# Shaping a nanobody against a bacterial DUF2945 protein

An arginine, set in a loop beside a phenylalanine, was the most distinctive residue of the site on this bacterial DUF2945 domain-containing protein. The binder was a 117-residue nanobody.

Target sequence: MPQEFRRGDRVEWNFRGRRVVGKVRKRLTARTEVAGQVVAASKDDPRYLVRSEKTGKETVRRPSGLTKLS

Starting nanobody: QVQLQESGGGLVQAGGSLRLSCAASGSISSTYDVGWYRQAPGKQRELVAVIDGGDTNYADSVKGRFTISRDNAKNTVYLQMDSLRPEDTAVYYCNAIHILFPSMQYWGQGTQVTVSS

A model of the two together, with the target as the first chain:
């Protein structure tokens, strides 16, 4: 089963070899549009909108690219 | 959709300075994270510097010598390289990665920097 995250979870991801810490903003489980681009999410292939704590910028990530922090 | 062009490379003596430019054909301001990479012959491409908004990060080998900056009006990112060393000799590449959708990224063709002893 794919790892699941909840809105508000504190997570980390890698960007250009750098550790970025942020929070889960939204779980995407259906094909949808974000900022004019199609996100081909499904229940079996979810995506997560996460927001960086340092910059406030959002990015769309697969669950495999996220690690939950305690 | 976004084209990047590096310029400012050349031959310089050790201890000298160069400023590289990365000009973009489209807006790269807050939408893209921009980084400079370099690749010496026979070596893997390595990250040198990144700028995301006002935040910067550098490889340990260039900290204190290189400065990345951005001019949004000119849609251009710069790499100021001071106190150059022979080991800085490489082809330098500009790379832009879309912040929201990181699979969207673009590379320049590179500019040669040669530092003579």
């Amino acid at each position: 089963m794919p790892q699941e995250f909840r809105r508000g979870d504190r997570v980390e991801w890698n960007f250009r070899g750098r550790r970025v810490v942020g929070k889960v903003r939204k779980r995407l489980t259906a094909r949808t549009e974000v900022a004019g681009q199609v996100v081909a999410a499904s229940k079996d292939d979810p995506r997560y909108l996460v927001r960086s704590e340092k910059t406030g910028k959002e990015t769309v990530r697969r669950p495999s690219g996220l690690t939950k922090l305690s | 959709q976004v084209q990047l062009q590096e310029s400012g490379g050349g031959l310089v003596q050790a201890g000298g300075s160069l400023r590289l430019s990365c000009a973009a054909s489209g807006s790269i301001s807050s939408t893209y994270d921009v980084g400079w990479y370099r690749q010496a012959p026979g070596k893997q491409r390595e990250l040198v510097a990144v700028i995301d908004g006002g935040d910067t990060n550098y490889a340990d080998s260039v900290k204190g010598r290189f400065t990345i900056s951005r001019d949004n009006a000119k849609n251009t990112v710069y790499l100021q390289m001071d106190s150059l060393r022979p080991e800085d000799t490489a082809v330098y590449y500009c790379n832009a990665i879309h912040i929201l959708f990181p699979s969207m990224q673009y590379w320049g063709q590179g500019t040669q920097v040669t530092v003579s002893s």

All structures and binding effects here were computed, and would need confirming by experiment. Numbering runs sequentially along each chain and follows no antibody convention.

Initially, binder Asp33, Tyr37, Val50, Asn95 and Ile97 surrounded that arginine, target Arg16. The binder's CDR2 loop reached target Arg18 and Lys57, while CDR3 ran along the target strand bearing Thr59 and Val60. Each mutant was made from, and compared with, the current lead, meaning the best design so far.

## 1. Binder Asp33 and Ile97

With methionine in place of Asp33 and proline in place of Ile97, engagement with the target was predicted to be greatly impaired. Both original residues lay against target Phe15 and Arg16, and the aspartate formed a salt bridge with the arginine. The mutant could not be placed reliably, and neither change could be blamed alone.

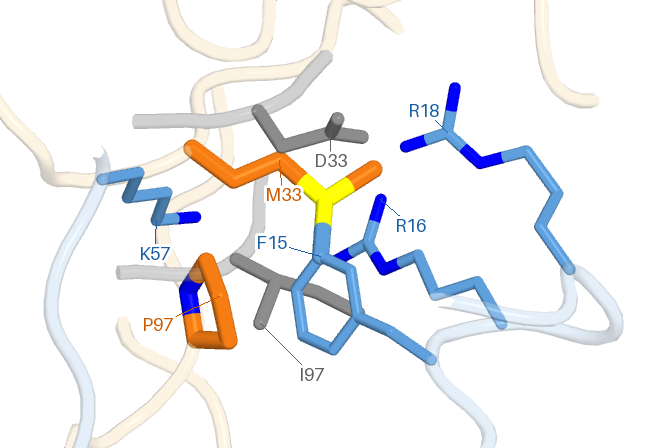
Methionine in place of Asp33 and proline in place of Ile97, with old side chains gray, new ones orange, and target residues, including Phe15 and Arg16, blue. Each close-up shows one of several predicted models, with close polar atoms joined by dashes; the description keeps to bonds found in a majority of the models.

## 2. Binder Ile99 and Phe101

Judged against the current lead, serine in place of Ile99 with histidine in place of Phe101 conferred much weaker predicted binding. Ile99 had touched target Lys57, while Phe101 covered target Val34, Gln37, Val39 and Val60. No dependable complex emerged, perhaps because the more polar pair sacrificed hydrophobic contact.

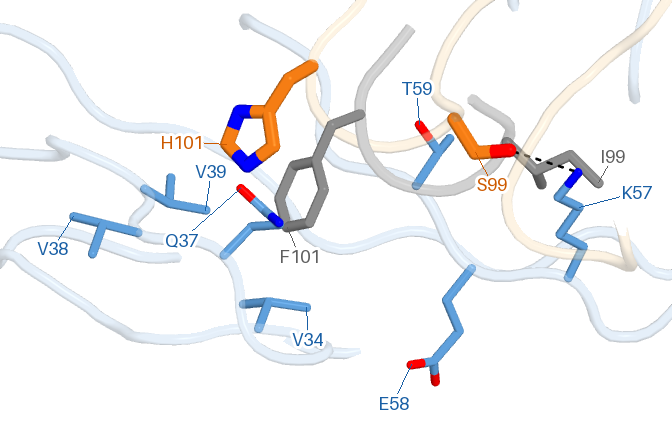
Serine in place of Ile99 and histidine in place of Phe101, with target Val34, Val39 and Lys57.

## 3. Binder Phe101

With isoleucine in place of Phe101, the complex was expected to form far less readily. Its geometry was uncertain, but the result suggested that hydrophobicity alone was insufficient: a branched chain may not cover the target's valine-rich patch as a flat ring did.

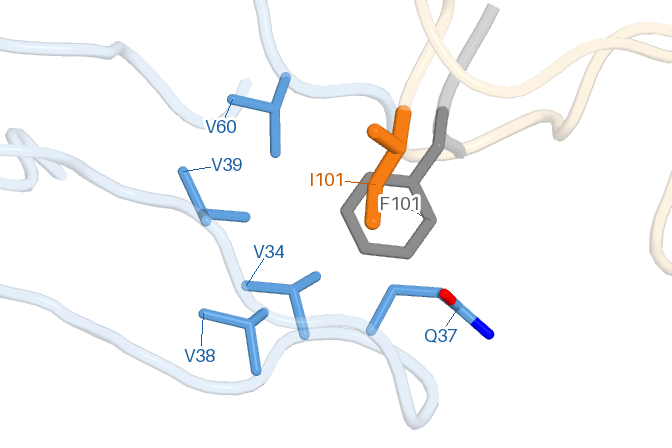
Isoleucine in place of Phe101, with target Val34, Gln37, Val39 and Val60.

## 4. Binder Asn57

Predicted affinity with glutamine in place of Asn57 stood above that of the current lead. The asparagine had simply rested against target Arg18, whereas glutamine hydrogen-bonded to it. An extra methylene probably brought the amide within reach. This CDR2 change was carried forward.

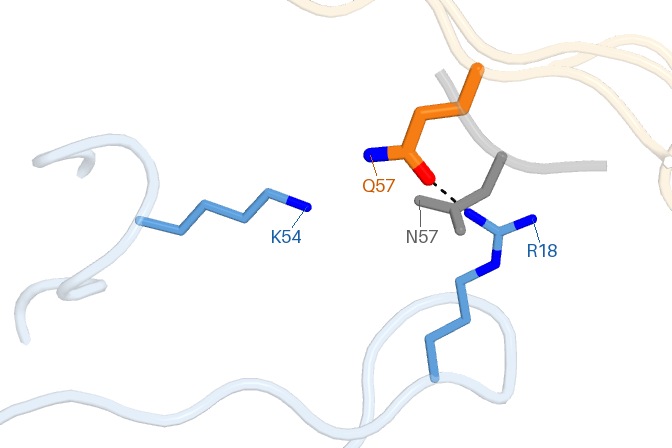
Glutamine in place of Asn57, with target Arg18 and Lys54.

## 5. Binder Leu100

Alanine in place of Leu100 was predicted to impair engagement severely. The leucine had combined backbone hydrogen bonds with packing against target Thr59 and Val60. No trustworthy arrangement was found for the mutant, whose methyl group presumably offered too little surface.

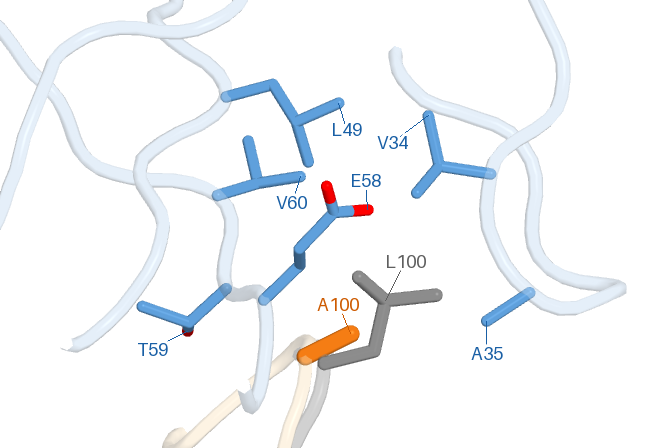
Alanine in place of Leu100, with target Glu58, Thr59 and Val60.

## 6. Binder Phe101 and Pro102

Leucine in place of Phe101 with glycine in place of Pro102 conferred sharply diminished computed binding. The changes removed the ring from the target's valine patch and the proline from beside target Arg61. The binding mode became uncertain, and the two effects could not be separated here.

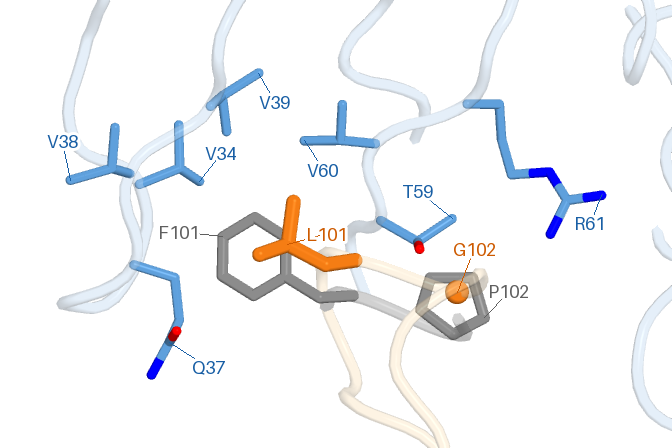
Leucine in place of Phe101 and glycine in place of Pro102, with target Val39, Val60 and Arg61.

## 7. Binder Phe101

Given methionine in place of Phe101, the complex was predicted to assemble much less readily. Again no convincing structure resulted. Methionine is hydrophobic and adaptable but, like isoleucine, lacks the broad, rigid face that the target's valines seemed to favor.

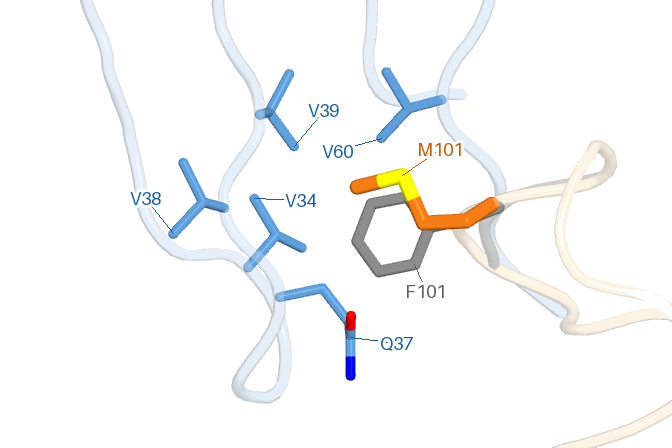
Methionine in place of Phe101, with target Val34, Gln37, Val39 and Val60.

## 8. Binder Pro102

Modelled affinity with glycine in place of Pro102 stood far below that of the current lead. The proline had leaned on target Arg61, and its removal alone left the binder's placement in doubt. Because proline restricts the backbone and glycine frees it, CDR3 may also have lost its shape.

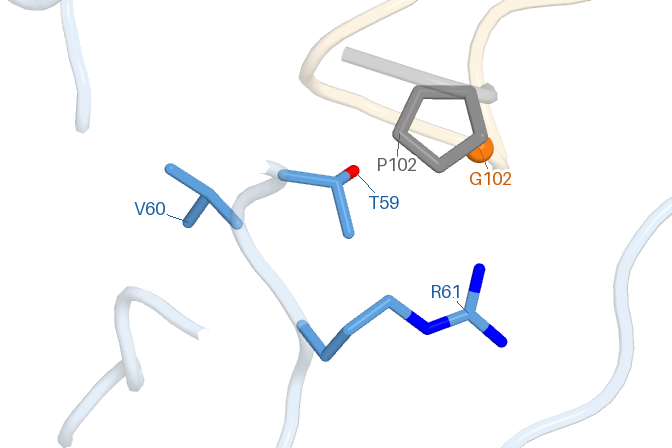
Glycine in place of Pro102, with target Thr59, Val60 and Arg61.

## 9. Binder Leu100

With isoleucine in place of Leu100, engagement was expected to be impaired. Backbone hydrogen bonds to target Thr59 and Val60 survived, but packing against those residues disappeared. Since the two side chains are isomers, the cost probably came from shape, with isoleucine branching nearer the backbone.

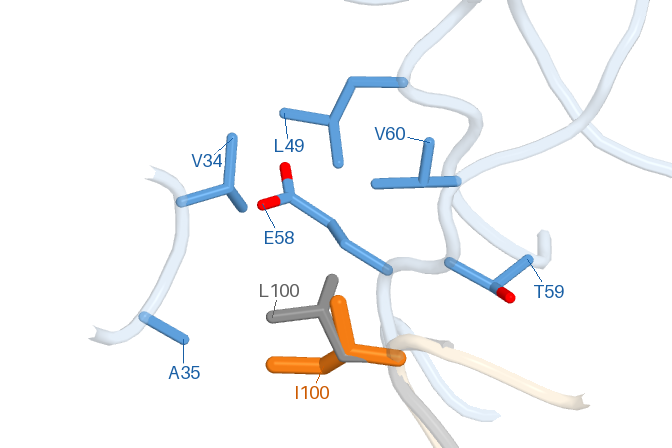
Isoleucine in place of Leu100, with target Glu58, Thr59 and Val60.

## 10. Binder Val34

Relative to the current lead, arginine in place of Val34 conferred far poorer predicted binding. This CDR1 valine had only grazed target Arg16. Added bulk or positive charge might have disturbed that neighborhood, although no reliable structure was available to show how.

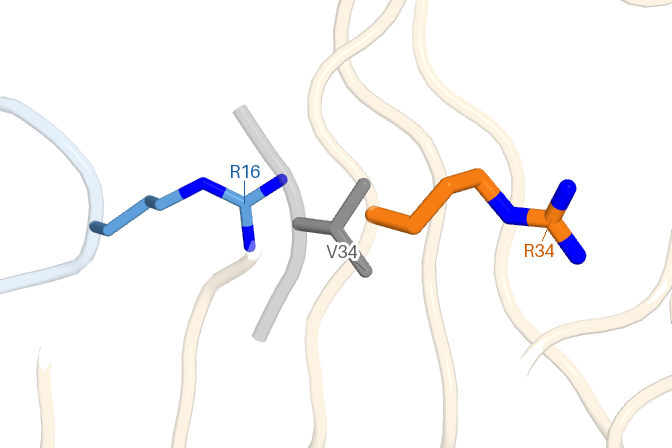
Arginine in place of binder Val34, with target Arg16.

## 11. Binder Gly53 and His98

With serine in place of Gly53 and asparagine in place of His98, the complex was predicted to form more readily. Neither original residue had touched the target consistently. The serine gained a hydrogen bond to target Lys57, the asparagine found no lasting partner, and binder Pro102 lost contact with target Arg61. The new bond was a plausible cause, but neither change was tested alone. Both were kept.

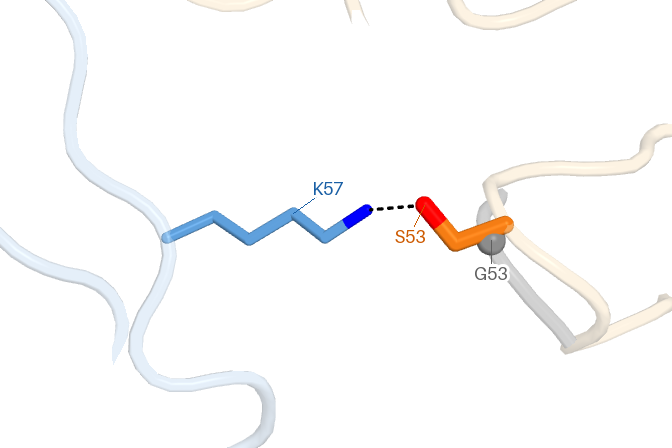
Serine in place of Gly53, with target Lys57.

## 12. Binder Leu100

Computed affinity with alanine in place of Leu100, repeated in this new background, stood below that of the current lead. This time the backbone hydrogen bonds visibly persisted, while packing against target Glu58, Thr59 and Val60 vanished. As with isoleucine, the backbone apparently could not compensate for the side chain.

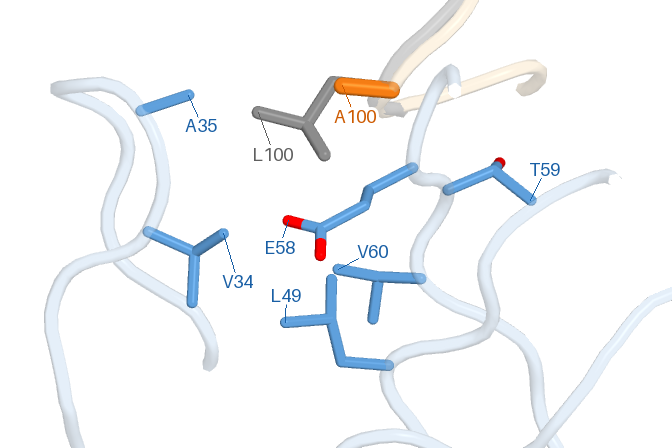
Alanine in place of Leu100, with target Leu49, Glu58, Thr59 and Val60.

## 13. Binder Asp52

Tryptophan in place of Asp52 was predicted to weaken engagement. It exchanged a salt bridge with target Lys57 for contact with target Thr55. That lysine also lost its hydrogen bond to binder Ser53 and its packing with binder Ile99, suggesting that the bulky ring disrupted neighboring interactions.

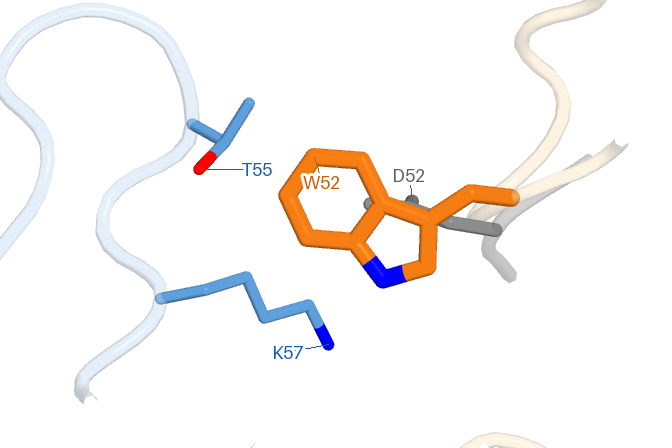
Tryptophan in place of Asp52, with target Thr55 and Lys57.

## 14. Binder Ile97

Compared with the current lead, arginine in place of Ile97 conferred greatly reduced modelled binding. Isoleucine had nestled against target Phe15 and Arg16. Its replacement brought a positive charge close to the target arginine, probably adding repulsion to the loss of packing.

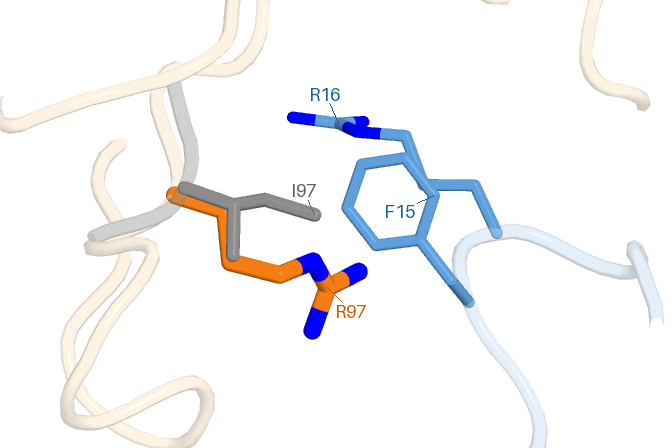
Arginine in place of Ile97, with target Phe15 and Arg16.

## 15. Binder Val34

With proline in place of Val34, the complex was expected to form much less readily. The proline gained a backbone hydrogen bond to target Arg16, and CDR2 gained contacts with target Phe15, Lys54 and Thr55. However, binder Asp33 lost its packing with target Phe15 and its salt bridge to target Arg16, and binder Tyr37 lost its hydrogen bond to that arginine. Those losses apparently outweighed the gains.

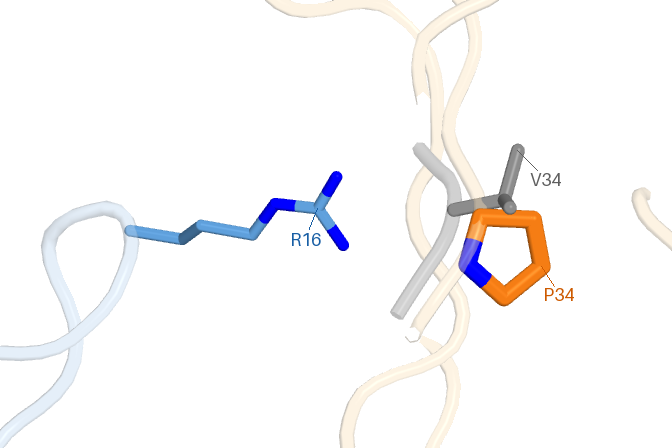
Proline in place of binder Val34, with target Arg16.

## 16. Binder Asn95

Predicted affinity with tyrosine in place of Asn95 fell far below that of the current lead. The compact asparagine had hydrogen-bonded to target Arg16. A large ring may have crowded this space, but the mutant's fit remained unresolved.

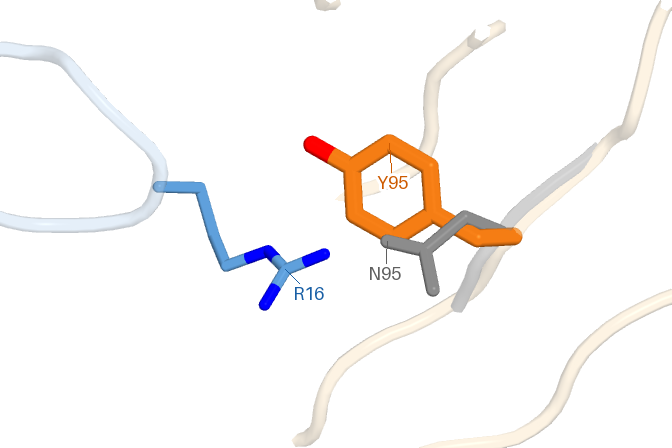
Tyrosine in place of Asn95, with target Arg16.

## 17. Binder Val50 and Leu100

With threonine in place of Val50 and glutamate in place of Leu100, computed engagement was badly impaired. The valine had flanked target Arg16, and the leucine had lain along target Glu58, Thr59 and Val60. Repulsion between the glutamates was conceivable, but no credible complex emerged, and either change could have contributed.

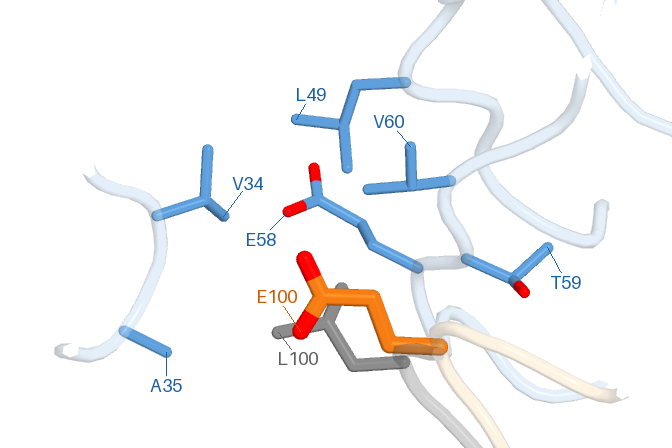
Glutamate in place of Leu100, overlaid on the earlier design's pose, with target Glu58, Thr59 and Val60.

## 18. Binder Asp33

Judged against the current lead, serine in place of Asp33 conferred improved predicted binding. Serine preserved the contact with target Phe15 and the backbone hydrogen bond to target Arg16, while a further hydrogen bond replaced the salt bridge. Binder Asp52 also lost its salt bridge to target Lys57. These contacts did not explain the gain, though a small neutral group may be easier to bury than a carboxylate. The change was retained.

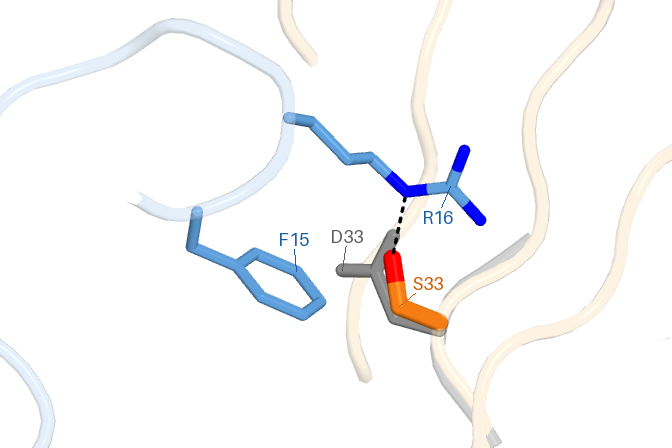
Serine in place of Asp33, with target Phe15 and Arg16.

## 19. Binder Ile97

With leucine in place of Ile97, the complex was predicted to form less readily. Both isomers touched target Phe15 and Arg16, so the contacts offered no explanation; a subtle difference in fit was possible.

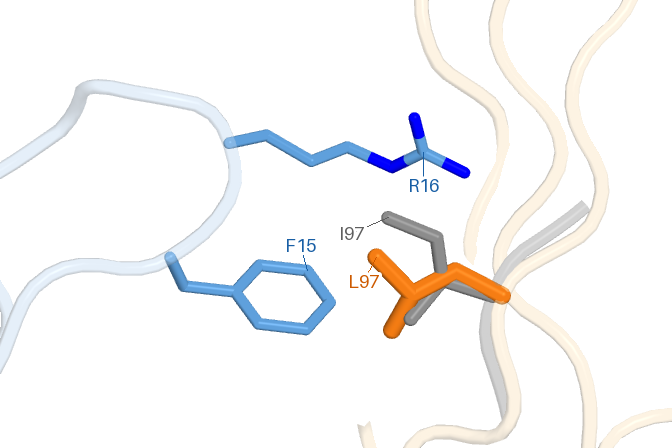
Leucine in place of Ile97, with target Phe15 and Arg16.

## What the target wanted

Mutant 18 was the best design overall, with far better predicted binding than the starting nanobody. It carried serine in place of both Asp33 and Gly53, glutamine in place of Asn57, and asparagine in place of His98. Its interface was modelled with confidence.

Final nanobody: QVQLQESGGGLVQAGGSLRLSCAASGSISSTYSVGWYRQAPGKQRELVAVIDSGDTQYADSVKGRFTISRDNAKNTVYLQMDSLRPEDTAVYYCNAINILFPSMQYWGQGTQVTVSS

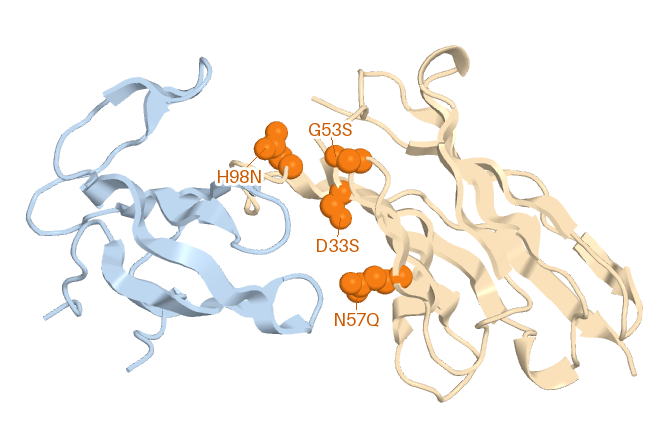
The final complex, with the target pale blue, the binder pale orange, and side chains differing from the start as orange spheres.

The predictions favored a close-fitting, uncharged enclosure for target Arg16. Binder Ser33, Tyr37 and Asn95 supplied hydrogen bonds, while binder Val50 and Ile97 supplied nonpolar walls, the isoleucine also meeting target Phe15. In CDR2, the favored design offered neutral polar partners to basic residues: binder Gln57 to target Arg18, and binder Ser53 to target Lys57.

In CDR3, the predictions favored backbone hydrogen bonds from binder Ile99 and Leu100 to target Thr59 and Val60, reinforced by the leucine's side chain. They also favored phenylalanine at binder position 101, over the valine patch, followed by proline at 102.

They argued against arginine or proline at binder position 34, arginine or leucine at 97, large rings at 52 and 95, and glycine at 102. At 100 and 101, even the hydrophobic substitutes tried lowered predicted binding, suggesting that this surface called for the original shapes as well as nonpolar chemistry.